User: What is the target here, and what sits against it?

Model: The target is a response regulator transcription factor from Variovorax, possibly just one domain of it. Response regulators are bacterial proteins that typically adjust gene expression in answer to a signal. The binder is a nanobody, a single antibody domain that makes most of its contacts through three loops, CDR1 to CDR3.

User: These are the two sequences I have, numbered straight along each chain rather than by an antibody scheme.
Target: MNSEEAKLASLRQKEWHVIRAVVEASIAPNKTLASRLFVTEHTFRNHLTSIYQKLGVTKRLELYIYAIWYQLDVVPE
Starting nanobody: QVQLQESGGGLVQAGGSLRLSCAVSGISASELNIYWYRQAPGKQRELVAIITSPGFLLYADSAKGRFTISRDNTKNTVYLQMDNLKPEDTAVYYCNARKNGKQYWGQGTQVTVSS

Predicted complex (target, then binder):
Amino acid sequence: MNSEEAKLASLRQKEWHVIRAVVEASIAPNKTLASRLFVTEHTFRNHLTSIYQKLGVTKRLELYIYAIWYQLDVVPE
Amino acid sequence: QVQLQESGGGLVQAGGSLRLSCAVSGISASELNIYWYRQAPGKQRELVAIITSPGFLLYADSAKGRFTISRDNTKNTVYLQMDNLKPEDTAVYYCNARKNGKQYWGQGTQVTVSS
């Protein structure tokens, strides 16, 4: 298991849903994405913080580029 | 119904250029993340370039400096301009589109680079 596989294995199911939402609507505001996932904006931001720490990214645009490059939008739930 | 159709492949001498096209129907190309892949005989399919829905461009190391991905929204088509081609670039090139966790593939177009 390489380093990227280990990072991806640490992601929880709800964090995968957040990543897919970010990939689908990269420029939409956090509250819009949170609404689409039926969570509060606070909960959505907490998921982002957890994802950032696990993947070694620092902001949502960086997460978007990372997810596009590693093709995270097609990973099974 | 989303469909992709590649064209523009062919035989070219080393150092030459080709422009591949990925014509999109059933949806605006600007709503998709569009990937170019290639697969040479006996090798795994590899990523070449990406144009994202908002227009970010990403390239594999093998493509940097030689290939350019672009989108023409009036023709609903994504292009891969390939310059300074090498025999190592010989492969079937595929476009792939992604939306809502689903993937769509074209049929592929053969690129053959002779020495």
Which part of the target does the nanobody face?

Model: It faces a largely greasy helical surface made of L61, Y64, I65, I68 and W69, with R20 and E24 on another helical stretch nearby. Around these lie loop residues: S26 and I27 on one side, Q71, D73, V74 and V75 on another. In the starting model, CDR2 covers the greasy patch, while CDR3 works mainly around Q71 and V74. The structures and the binding effects alike are a prediction model's reasonable guesses; nothing here is measured.

User: Take the first round, L58I. L58 is in CDR2 and packs against the target's I65, I68 and W69. How is the mutation predicted to change binding?

Model: It is predicted to erode binding, so the starting design stays the reference. The model finds no pose for I58 that it trusts, so there are no new contacts to read. Isoleucine is as greasy as leucine but branches differently, so shape may matter at this spot.

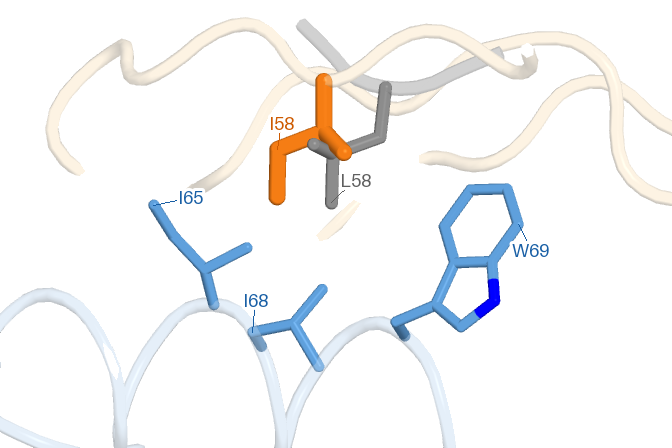
L58I in close-up, with the old side chain in gray, the new one in orange and target residues I65, I68 and W69 in blue. Throughout, dashed lines are the polar contacts of just the one model drawn; the text follows the consensus of the predictions, so the two can differ.

User: Now T52V, also in CDR2. T52 hydrogen-bonds to the target's Y64 and packs on Y64 and I68. Does the mutation leave the binder better or worse than the reference?

Model: Much worse, by prediction, and T52 stays. Valine is close to threonine in size but lacks the hydroxyl group. Whether that accounts for so large a drop is unclear, because the model offers no dependable placement for V52.

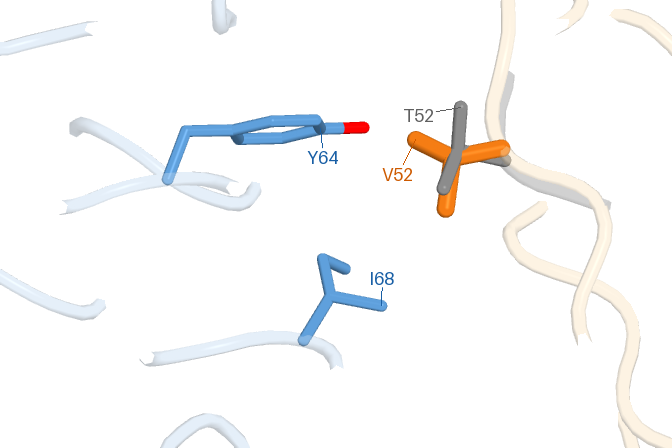
T52V laid onto the earlier design's pose, with target residues Y64 and I68.

User: Next is Q103Y in CDR3, where Q103 rests on the target's V74. Should this mutation be avoided?

Model: Yes, going by the prediction: binding drops, and Q103 is kept. Tyrosine is bulkier and aromatic, and may not fit in glutamine's place, but without a reliable pose for Y103 that remains a guess.

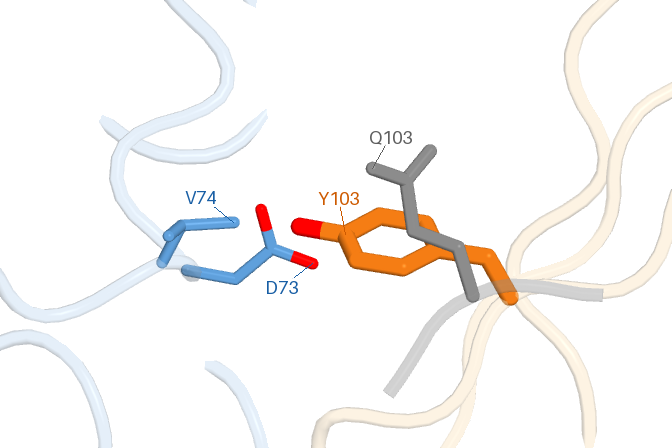
Q103Y in close-up, with target residues D73 and V74.

User: The following round changes four residues together: S53R and L58Y in CDR2, N100Y and G101N in CDR3. S53 has no lasting contact, L58 packs on I65, I68 and W69, N100 makes a backbone hydrogen bond to E24, and G101 only grazes D73 and V74. Is this variant predicted to bind less well than the reference?

Model: Yes, far less well, so none of the four is carried forward. The model can't place any of the new side chains with confidence. Three of them are much larger than what they replace, so crowding is a possible cause, but the round can't say which mutation does the harm.

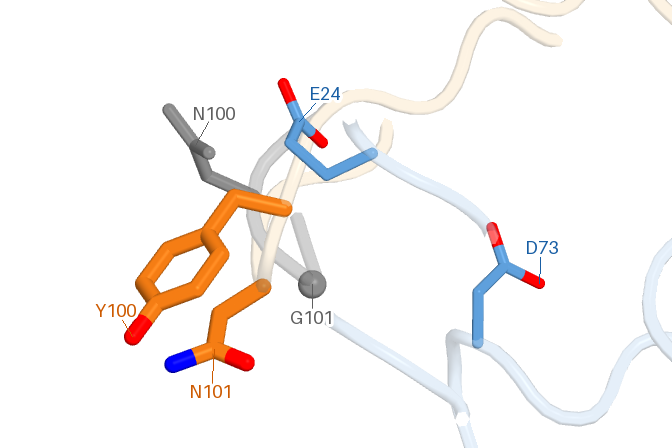
N100Y and G101N laid onto the earlier design's pose, with target residues E24 and D73.

User: F56N comes next. F56 is the CDR2 residue lying against the target's L61, Y64 and I65. Which is predicted to bind more tightly, the variant or the reference?

Model: The reference, so F56 remains. Asparagine is small and polar where phenylalanine is broad and greasy, and it probably gives this patch much less to pack against. Again the model settles on no trustworthy pose, so the lost packing is inferred rather than seen.

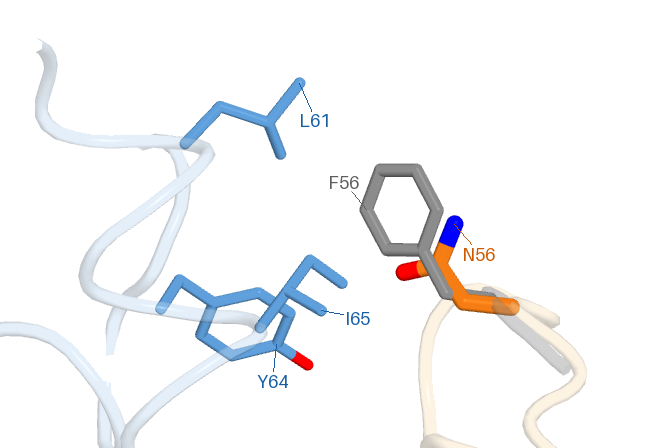
F56N in close-up, with target residues L61, Y64 and I65.

User: On to R98N in CDR3. R98 hydrogen-bonds to the target's Q71 and packs on Q71 and V74. Would you rate the mutation positive, negative or null for affinity?

Model: Positive, most likely, and N98 joins the reference. N98 itself touches only V74, but N96 and Q103 now both hydrogen-bond to Q71, and Y35 packs on I68. F56 loses its contact with L61. A plausible reading is that the shorter, uncharged side chain leaves neighbouring residues room to reach Q71.

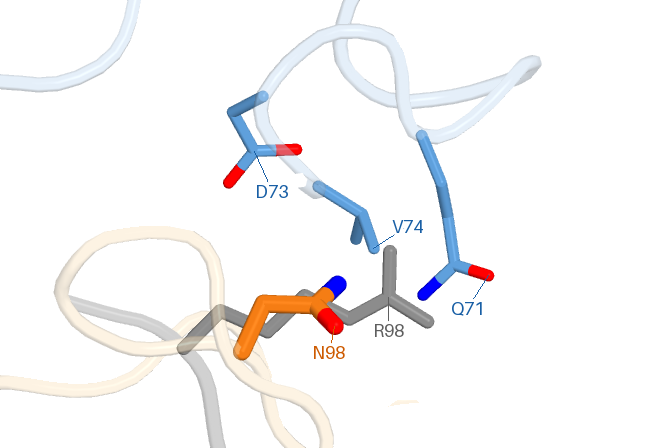
R98N in close-up, with target residues Q71, D73 and V74.

User: With N98 in the reference, another round of four: T52A, F56P, N98L and G101L. Now T52 bonds to Y64 and packs on Y64 and I68, F56 packs on Y64, N98 packs on V74, and G101 shares a backbone-to-backbone hydrogen bond with V75. How is binding predicted to change?

Model: It is predicted to weaken, and the reference is unchanged. In CDR3, L98 packs on Q71 and V74, and L101 on R20 and V75. In CDR2, A52 and P56 make only slight contact, and N33 and I50 come off I68, though P54 gains a backbone hydrogen bond to Y64. Thinner cover over the greasy patch may outweigh the CDR3 packing, but the four effects can't be separated.

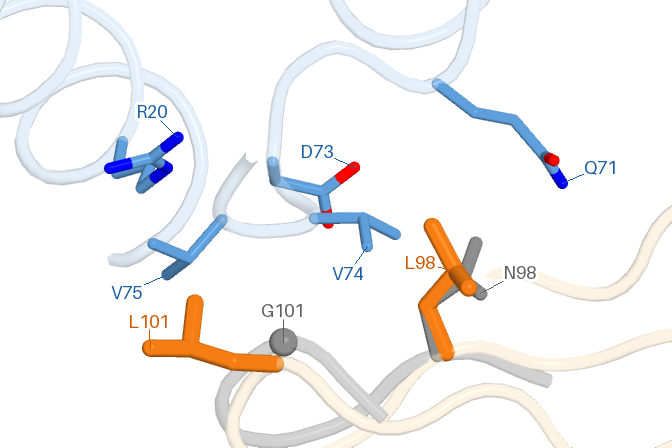
N98L and G101L in close-up, with target residues R20, Q71, D73, V74 and V75.

User: Then K99R, in CDR3. K99 has no lasting contact with the target. Does the mutation leave the binder better or worse than the reference?

Model: Neither; predicted binding looks about equal, and K99 is kept. R99 finds no lasting contact either. Since one positively charged side chain replaces another away from the target, little change is unsurprising.

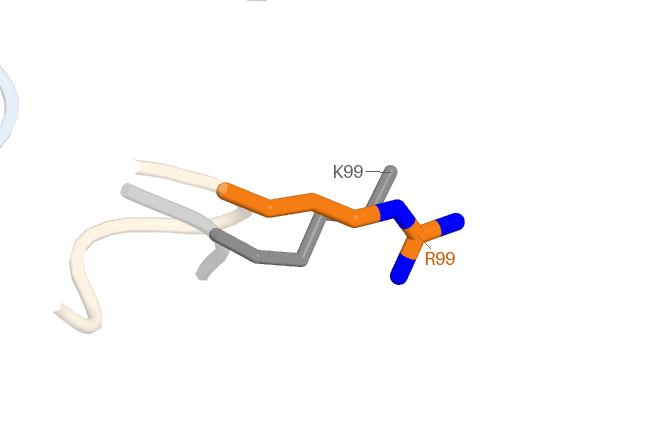
K99R in close-up, with no target residue near enough to be drawn.

User: What about G101R on its own? G101 has that backbone-to-backbone hydrogen bond with V75. Should the mutation be avoided?

Model: Not necessarily; it is predicted to be neutral, and G101 stays for now. R101 packs on the target's R20, but that brings two positive charges close together. Any gain from the added contact may be cancelled by this repulsion.

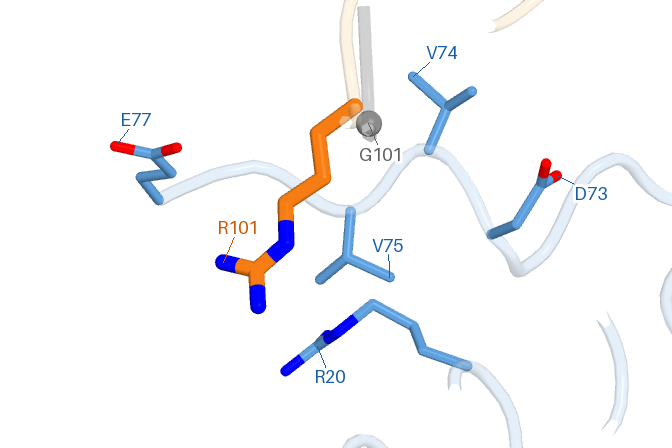
G101R in close-up, with target residues R20, D73, V74, V75 and E77.

User: G101R returns in a group with E31D in CDR1 and P54L and F56Y in CDR2. E31 has no lasting contact, P54 only brushes S26 and Y64, F56 packs on Y64, and G101 is as before. Is this variant predicted to bind less well than the reference?

Model: No, it is predicted to bind better, and all four mutations enter the reference. L54 packs on I27 and Y64 and adds a backbone hydrogen bond to Y64, while Y56 spreads over L61, Y64 and I65. D31 touches nothing lasting, and R101 again packs on R20 despite the like charges. G101R alone looks neutral on this same background, so the gain seems to need the other mutations. The added greasy and aromatic cover in CDR2 is a likely contributor, though no variant isolates it.

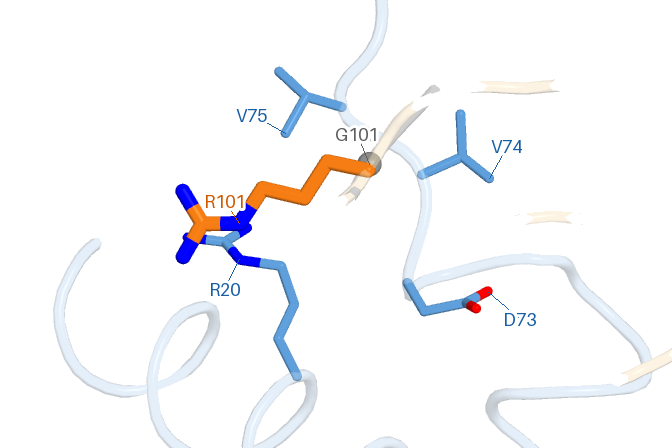
G101R from the four-mutation variant, with target residues R20, D73, V74 and V75.

User: Now N98R, which puts arginine back at a position where asparagine packs on V74. Which is predicted to bind more tightly, the variant or the reference?

Model: The reference, so N98 stays. R98 does hydrogen-bond to Q71 and pack on Q71 and V74, but Y35 loses its packing on I68, N96 its hydrogen bond to Q71, and R101 its packing on R20. This mirrors R98N: the long arginine seems to win its own contact at its neighbours' expense.

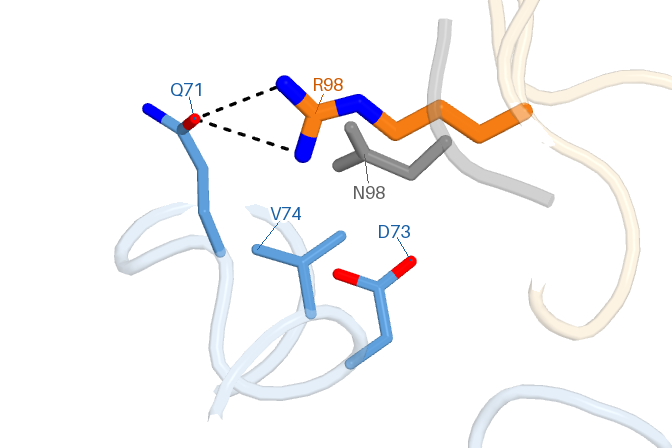
N98R in close-up, with target residues Q71, D73 and V74.

User: S28T is a small change in CDR1, at a residue with no lasting target contact. Positive, negative or null for affinity?

Model: Null, most likely, and S28 is retained. T28 makes no lasting contact either. The model does show R101 packing on E77 and forming a salt bridge with it, yet predicted binding doesn't improve, and the contacts don't explain why.

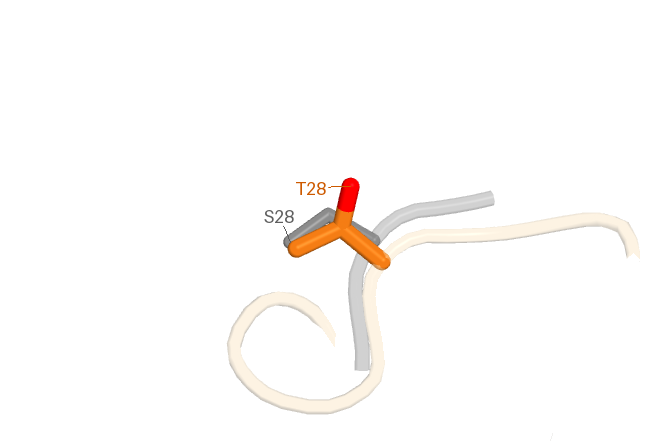
S28T in close-up, with no target residue near enough to be drawn.

User: Back to position 52, this time with T52A alone. T52 still hydrogen-bonds to Y64 and packs on Y64 and I68. How is binding predicted to change?

Model: It is predicted to stay about as it is, and T52 is kept. A52 barely meets Y64, and N33 no longer packs on I68. Alanine lacks the hydroxyl just as valine does, so losing that hydrogen bond can't by itself explain the steep predicted drop with T52V, which was tried on an earlier background.

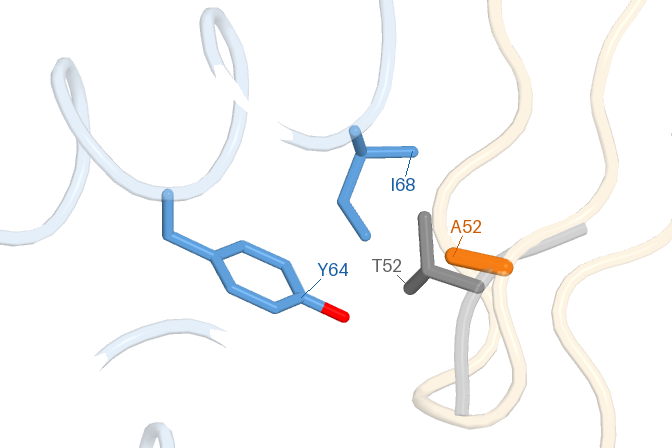
T52A in close-up, with target residues Y64 and I68.

User: L32A is in CDR1, where L32 makes no lasting contact with the target. Does it leave the binder better or worse than the reference?

Model: Better, by prediction, and A32 becomes part of the reference. A32 doesn't touch the target, so the effect must be indirect. N98 gains a hydrogen bond to D73, and R101 gains a salt bridge with E24 and packing on D73, while N33 and T52 lose packing on the greasy patch. Perhaps the smaller side chain lets the loops resettle.

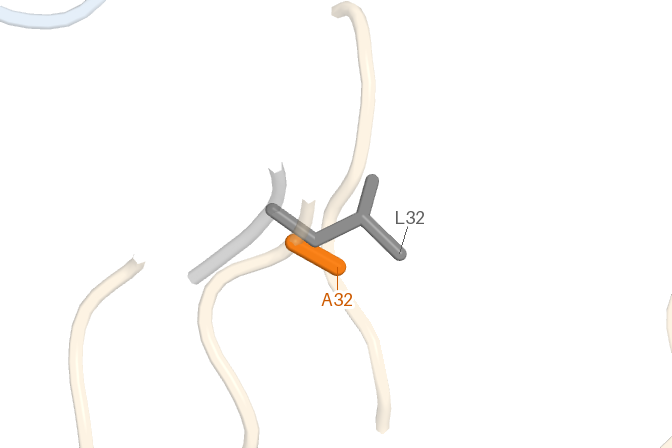
L32A in close-up, with no target residue near enough to be drawn.

User: Next, I50Q in CDR2. I50 packs on the target's I68 and W69. Should it be avoided?

Model: Yes; predicted binding falls sharply, and I50 stays. Q50 still packs on I68 and W69, but L54 comes away from Y64 and Y56 from L61. A polar side chain is probably a poor match for such a greasy surface, even when it stays in touch.

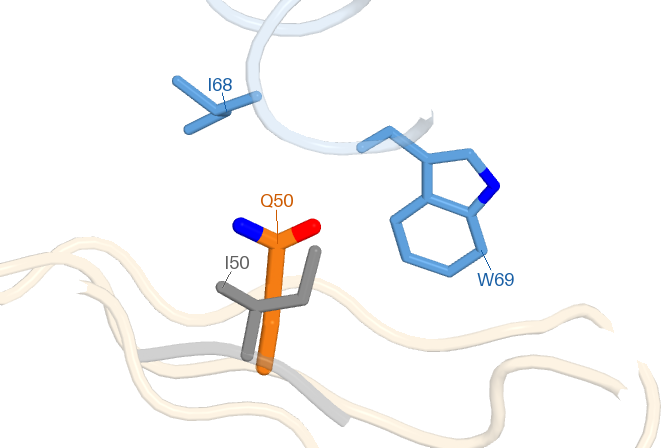
I50Q in close-up, with target residues I68 and W69.

User: Another group: Y35K in CDR1, L54Y and Y59T in CDR2, and N98M in CDR3. Y35 hydrogen-bonds to the backbone of I68 and packs on I68 and Q71, L54 packs on Y64, Y59 only skims W69, and N98 hydrogen-bonds to Q71 and D73. Is this variant predicted to bind less well than the reference?

Model: Yes, much less well, and all four are dropped. There are new contacts: K35 forms a salt bridge with D73, Y54 hydrogen-bonds to S26 and packs on S26, I27 and Y64, M98 packs on D73 and V74, and T52 packs on Y64. T59 still only skims W69. Against that, Y35's contacts with I68 and Q71 disappear, as do the hydrogen bonds from positions 96 and 98 to Q71, and Y56 leaves Y64. Weaker contact around Q71 may be part of the problem, but no single mutation can be blamed.

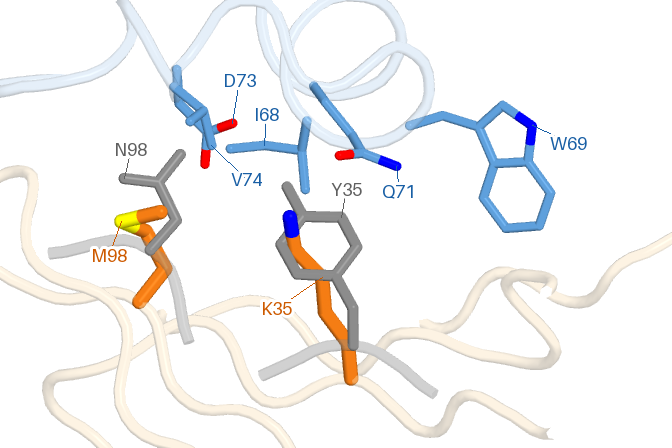
Y35K and N98M in close-up, with target residues I68, W69, Q71, D73 and V74.

User: And N96R, in CDR3, where N96 hydrogen-bonds to Q71? Which is predicted to bind more tightly, the variant or the reference?

Model: The reference, so N96 is kept. R96 preserves the hydrogen bond to Q71, but N98 loses its own, Y35 leaves I68 and Y56 leaves Y64. N33 and T52 regain some packing on the greasy patch, evidently without making up the difference. The larger arginine may be crowding its neighbours.

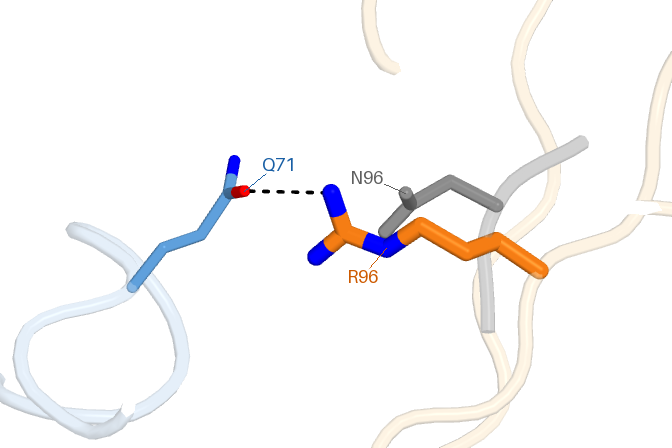
N96R in close-up, with target residue Q71.

User: So which design is the overall best?

Model: The reference as it stands after L32A. It differs from the starting nanobody by E31D, L32A, P54L, F56Y, R98N and G101R, and is predicted to bind far better, with moderate confidence in its modelled interface.
Final nanobody: QVQLQESGGGLVQAGGSLRLSCAVSGISASDANIYWYRQAPGKQRELVAIITSLGYLLYADSAKGRFTISRDNTKNTVYLQMDNLKPEDTAVYYCNANKNRKQYWGQGTQVTVSS

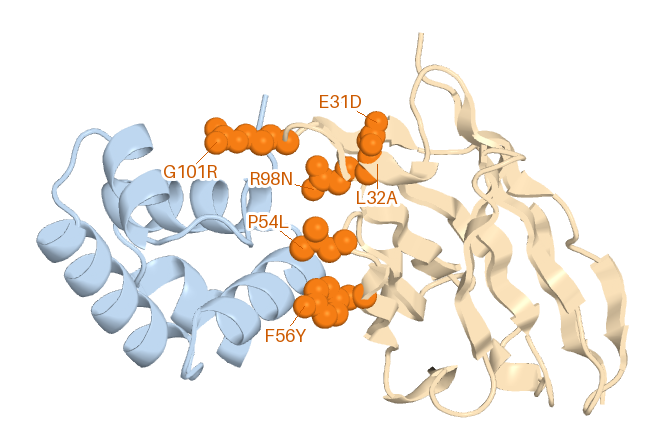
The whole final complex, with the target in pale blue, the binder in pale orange and the side chains that differ from the start as orange spheres.

User: What does this target want from a binder, then?

Model: The predictions favor a greasy CDR2 over L61, Y64, I65, I68 and W69. I50 and L58 carry much of that: glutamine at 50 looks very costly, and even isoleucine at 58 looks worse. Position 56 suits a broad aromatic, either F or Y, and asparagine there is unfavorable. L54 appears helpful, but it arrives in a group, so its own share is unknown.

Around Q71, the predictions favor short, uncharged polar side chains at 96 and 98, with Q103 and Y35 beside them. Arginine looks worse at both 96 and 98, even though it can bond to Q71 itself. Leucine and methionine at 98 appear only in losing groups, so they are doubtful rather than excluded.

R101 can reach E24, but it sits close to R20 and looks neutral when tested alone. At position 52, valine is best avoided while alanine seems tolerated, for reasons the contacts leave open. Position 32 shows that a residue off the interface can matter too, with small alanine favored over leucine. The broader caution is to judge a mutation by what its neighbours keep or lose, as well as by the contact it adds.